A phenylalanine near the start of the chain offers its ring at one end of our site, beside a helical stretch rich in leucine. The target is a bacterial head-tail adaptor protein, and the binder is an 80-residue helical minibinder. Every structure and outcome here is a computed prediction, with no assay behind it.

Here is the target: MPAFSGALDLLFADPNLAQEAWHRDSEGQFTRIRIIMRRNDDVTTFGAARLVSETLRFDVRVSELPAPRPDEQILLGEETFLIQGEPIRDRERLIWTIEAAPA

And here is the starting binder: EKERYEKYKARLEKLRAQVDEFEAEMGDSDDETLEQLDKLFSYLEEAMPNTDDTGSPSENALKAMRIVMEIADEALEELQ

The binder's second and third helices cover the target's Phe4, Ala7, Leu8, Leu10 and Leu11, with charged target residues around the rim. Each round mutates the incumbent, our best binder so far.

We begin with Gln36Met, Leu40Ile and Ile71Leu, and the result scores above the starting design. Methionine keeps glutamine's contacts with target Phe4 and Glu92 and adds Asp90 and Leu94, plausibly suiting this partly greasy spot. Ile40 lets go of target Ala7, while Leu71 keeps the same partners. We can't apportion credit, but all three mutations enter the new incumbent.

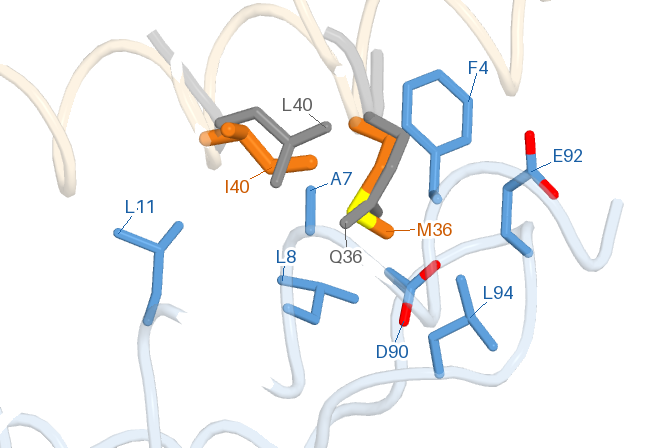
Gln36Met and Leu40Ile near target Phe4, Leu8 and Leu94, with old side chains gray, new ones orange and target residues blue. Only one of the repeated predictions is pictured each time, with dashes for its possible hydrogen bonds; the discussion ignores those that don't recur across predictions.

Round two brings Glu35Gly, Ile67Ala and Leu71Val, and by the model this variant is less likely to bind. Glycine forfeits glutamate's hydrogen bond to the backbone of target Arg91. Ala67 and Val71 still touch target Ala7 and Phe4 respectively, but probably fill the space less well. The incumbent stays.

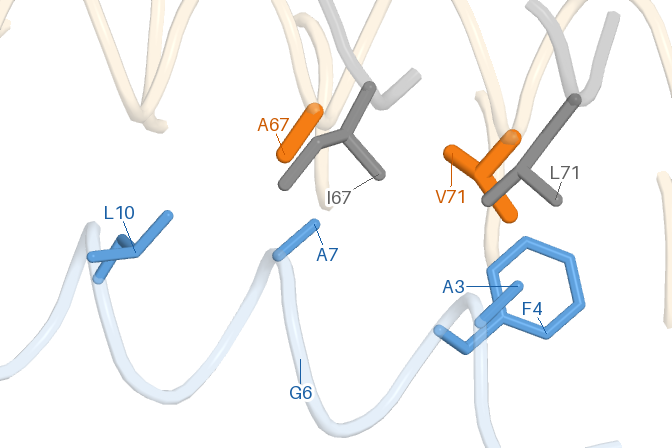
Leu71Val and Ile67Ala beside target Ala3, Phe4 and Ala7.

With Ala17Gly, Glu32Ala and Leu37Phe, the design scores above the incumbent. Alanine keeps position 32 against target Arg91 and Glu92 while removing a negative charge beside the latter. Phe37 meets target Phe4 as leucine did, now ring against ring. Either could help; position 17 has no lasting target contact. We carry all three forward.

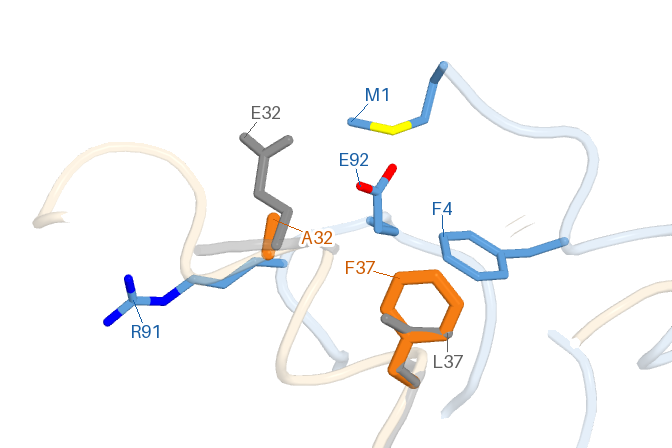
Glu32Ala and Leu37Phe with target Phe4, Arg91 and Glu92.

Next come Gln18Leu, Phe37Leu and Ser42Gly, which together score below the incumbent. Leucine still reaches target Phe4, without the aromatic pairing. Glycine loses serine's hydrogen bond to target Arg38, and the binder's Glu46 loses its salt bridge there too. Position 18 stays off the interface.

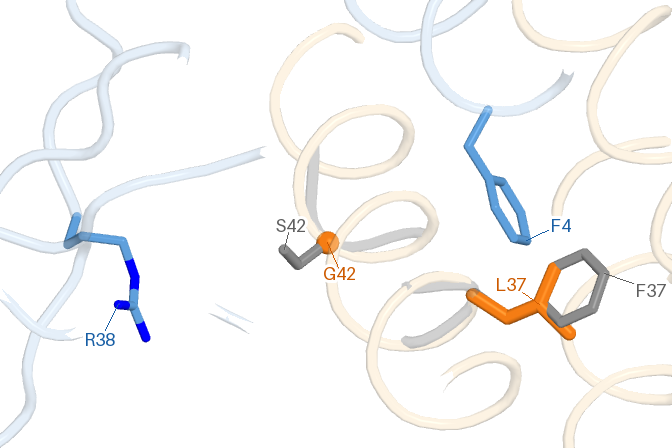
Phe37Leu and Ser42Gly with target Phe4 and Arg38.

Round five, Thr33Ser, Leu44Ile and Ala64Glu, is far less likely to bind, by the model. Ala64 nestles against target Ala7, Leu10 and Leu11; glutamate abandons that patch and sits near target Asp14, where the charges should repel. Ser33 gains hydrogen bonds to target Glu92, and position 44 only grazes target Leu11 either way.

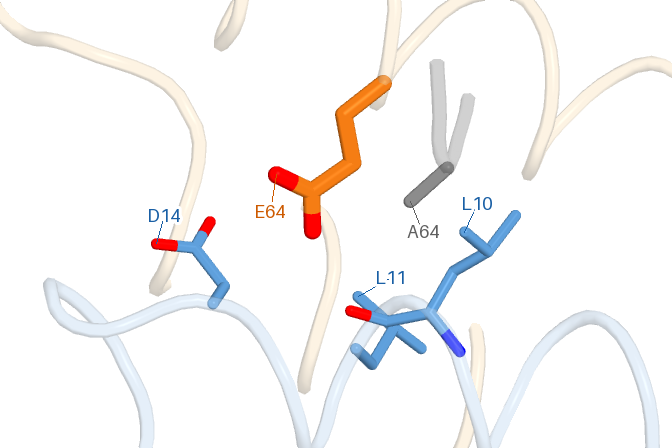
Ala64Glu near target Leu10, Leu11 and Asp14, with the old binder overlaid on the new pose.

Asp31Ser, Ala47Phe and Asn60Asp score far below the incumbent. Ser31 trades a salt bridge with target Arg91 for a hydrogen bond. Asp60 loses asparagine's bond to the backbone of target Leu10, presumably because it cannot donate a hydrogen. Phe47 gains packing on target Leu11, Asp14 and Leu17, without rescuing the combination.

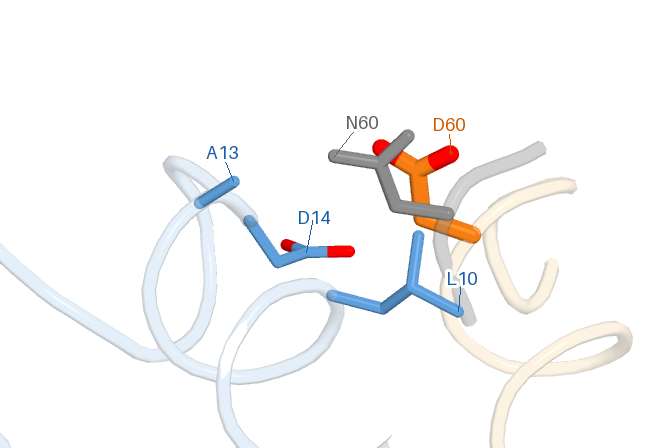
Asn60Asp beside target Leu10, Ala13 and Asp14.

Now take Glu35Asp, Tyr43Ala and Ile67Val: the model finds binding much less likely. It cannot place this variant reliably, so we have only the old contacts. Tyr43 lies against target Leu8, Leu11, Phe12, Ile36 and Arg38 and hydrogen-bonds to Asp59. Losing that ring is my main suspect, though the other side chains shrink too.

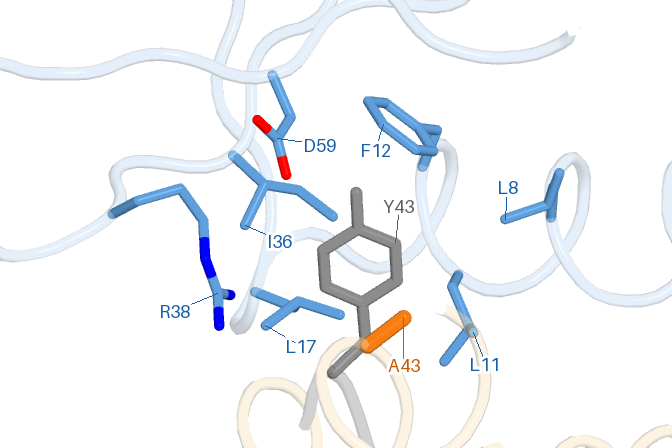
Tyr43Ala among target Leu8, Leu11, Phe12 and Asp59, with the variant overlaid on the earlier pose.

In round eight, Phe37Ala, Ala47Leu and Ala64Arg land far below the incumbent. Arg64 forms a salt bridge with target Asp14 but leaves alanine's nonpolar patch. Either charge at 64 thus gives up that packing. Meanwhile Ala37 offers target Phe4 much less surface, and Leu47 settles against target Asp14, Asn16 and Leu17.

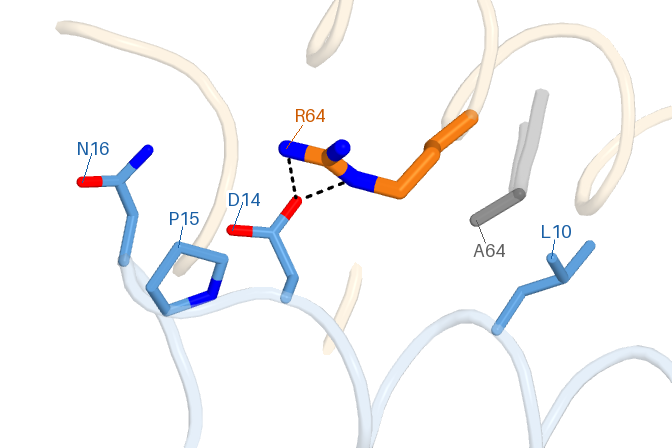
Ala64Arg near target Leu10 and Asp14, with the old binder overlaid on the new pose.

Tyr43Trp, Ser58Ile and Leu71Ala make binding far less likely, by the model. Tryptophan keeps tyrosine's partners, including the bond to target Asp59, and adds Ile95. But the binder shifts: Ala71 leaves target Pro2 and Phe4 for Ala7 and Leu11, and Ile58 cannot make serine's hydrogen bond to target Asp14. The ring need not be the culprit.

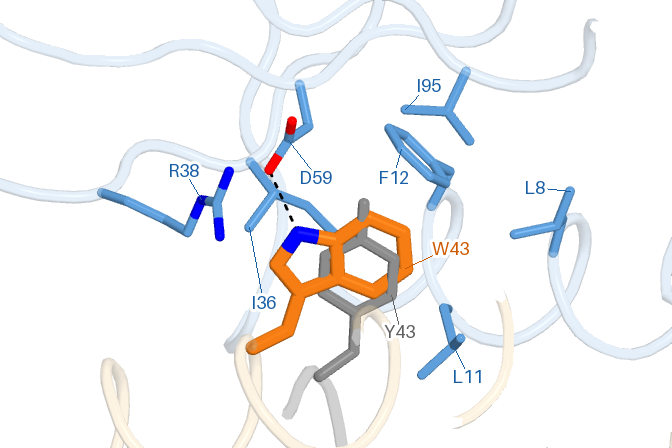
Tyr43Trp among target Leu8, Phe12, Asp59 and Ile95.

For Met36Leu, Phe37Met and Ala61Gly, the score falls far below the incumbent's. Leucine, shorter than methionine, no longer reaches target Leu8 or Asp90. Met37 still touches target Phe4, without a ring. Gly61 skims target Asp14 as alanine did, though it may loosen its helix.

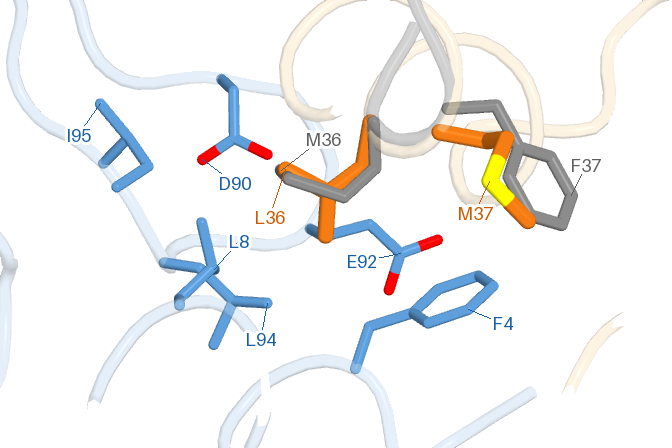
Met36Leu and Phe37Met around target Phe4, Leu8 and Asp90.

Round eleven combines Met36Leu, Phe37Gly and Ser58Arg, and it too scores far below. Leu36 misses the same partners, Gly37 scarcely meets target Phe4, and the binder changes position. Arg58 might look a match for target Asp14, yet it loses serine's bond and finds no stable contact.

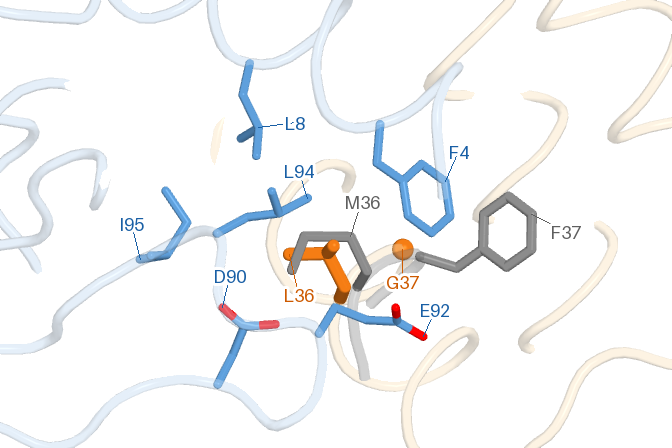
Met36Leu and Phe37Gly around target Phe4, Leu8 and Leu94.

Glu35Ser, Met36Leu and Ala61Arg leave the design much less likely to bind, by the model. No dependable pose emerges, so contacts can't explain it. Leu36 recurs in these large drops, which suggests methionine's reach matters, although it never changes alone.

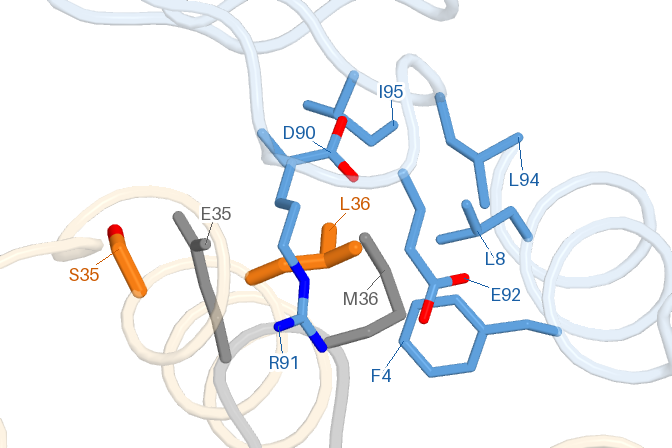
Met36Leu and Glu35Ser near target Phe4, Asp90 and Arg91.

Then we have Asp31Pro, Lys39Arg and Ala64Leu, scoring far below the incumbent. Arg39 keeps lysine's contact with target Ile95 and gains bonds to Asp59 and Thr97, but approaches the target's positive Arg38. Pro31 gives up the salt bridge to target Arg91. Leu64 loses target Ala7, so even a nonpolar replacement may be too large there.

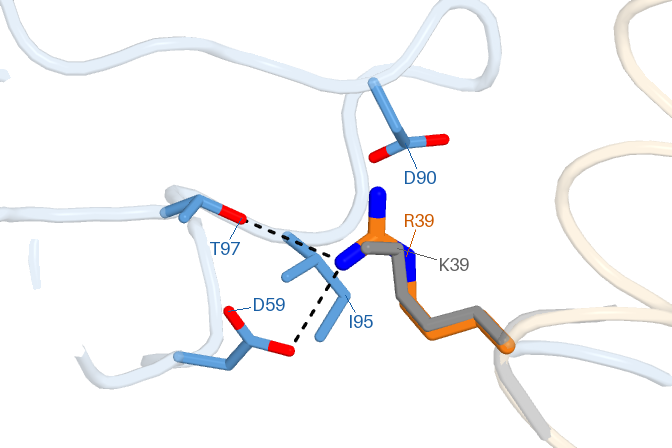
Lys39Arg beside target Asp59, Ile95 and Thr97.

By the model, Phe37Tyr, Tyr43His and Ala61Glu are a far less likely route to binding. The placement is too uncertain to read. Histidine may cover tyrosine's pocket poorly, and Glu61 could repel target Asp14, but these are conjectures.

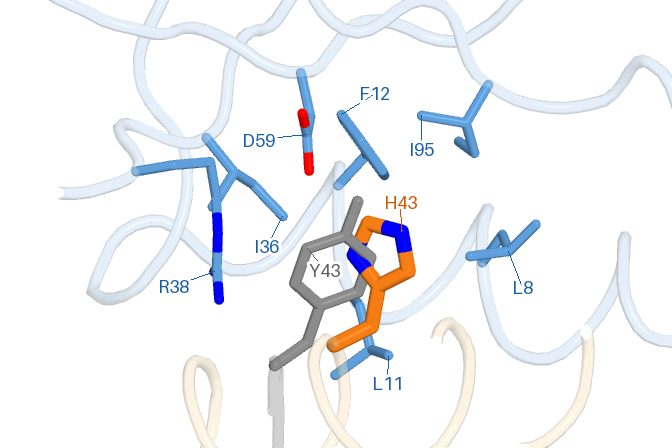
Tyr43His among target Leu8, Leu11, Arg38 and Asp59, with the variant overlaid on the earlier pose.

Round fifteen, with Glu35Leu, Ile40Phe and Ser58His, scores far below the incumbent. Phe40 adds target Ala7 and Leu11 to isoleucine's Phe4 and Leu8, but the binder's Met36 loses Leu8, perhaps through crowding. Leu35 and His58 drop the hydrogen bonds to target Arg91 and Asp14.

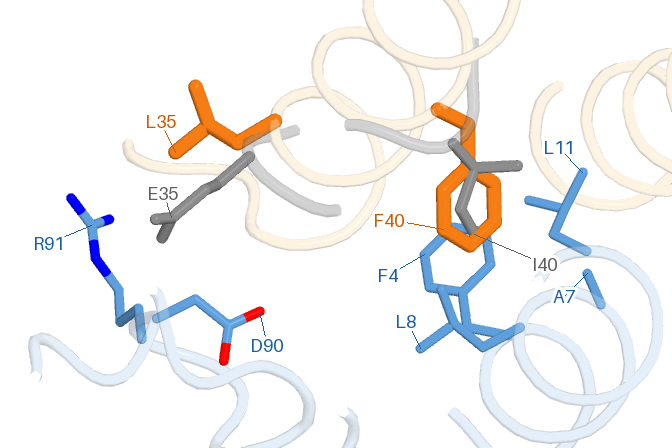
Ile40Phe and Glu35Leu with target Phe4, Leu8, Leu11 and Arg91.

Ala32Asn, Ser42Thr and Asn60Trp score below the incumbent, though less steeply. Trp60 spreads over target Leu10, Ala13, Asp14 and Pro15 but loses the backbone bond to Leu10. Asn32 gains a hydrogen bond to target Glu92, while Thr42 loses the one to target Arg38. The added surface apparently does not repay the losses.

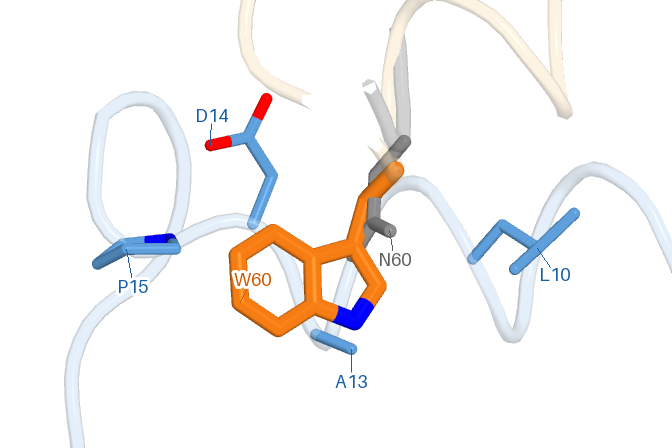
Asn60Trp against target Leu10, Ala13, Asp14 and Pro15.

With Ser42Ala, Ala47Val and Leu71Ser, the model makes binding much less likely. Ser71 bonds to the backbone of target Ala3 but surrenders leucine's hold on Phe4. Ala42 cannot hydrogen-bond to target Arg38, and Val47, like alanine, only brushes the target.

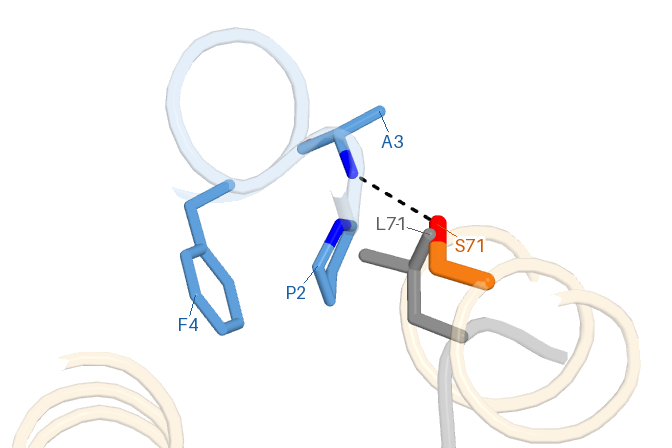
Leu71Ser beside target Pro2, Ala3 and Phe4.

So the best design comes from round three, carrying Ala17Gly, Glu32Ala, Gln36Met, Leu37Phe, Leu40Ile and Ile71Leu. It scores far above the start, with a confidently predicted interface.

Its sequence is: EKERYEKYKARLEKLRGQVDEFEAEMGDSDDATLEMFDKIFSYLEEAMPNTDDTGSPSENALKAMRIVMELADEALEELQ

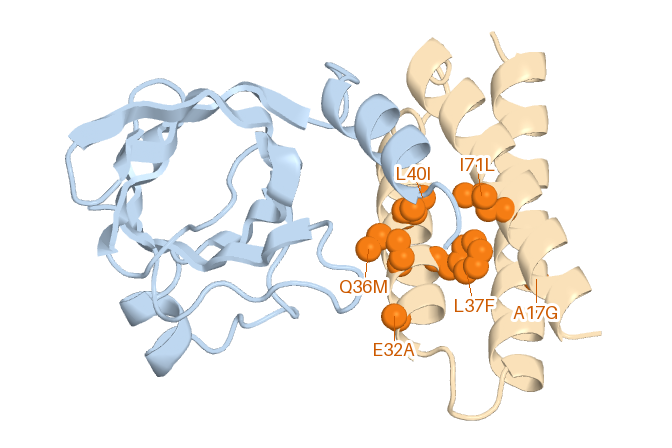
The final complex, with the target pale blue, the binder pale orange and side chains that differ from the start as orange spheres.

What does this target want? Mutations came in groups, so these preferences are inferences. The predictions favor surrounding target Phe4 with the binder's long Met36, aromatic Phe37, Ile40 and Leu71. They favor Tyr43, with its ring on target Leu8, Leu11 and Phe12 and its hydroxyl at Asp59. Along the target's helix, they prefer a small Ala64 and a fuller Ile67, and beside target Glu92, a neutral Ala32.

At the rim, they favor specific polar pairings: binder Asp31 and Glu35 with target Arg91, binder Ser42 and Glu46 with target Arg38, binder Ser58 with target Asp14, and binder Asn60 with the backbone of target Leu10. They argue against charge or bulk at 64, smaller side chains at 36, 37, 43 and 71, and buying extra contact at the cost of those polar bonds.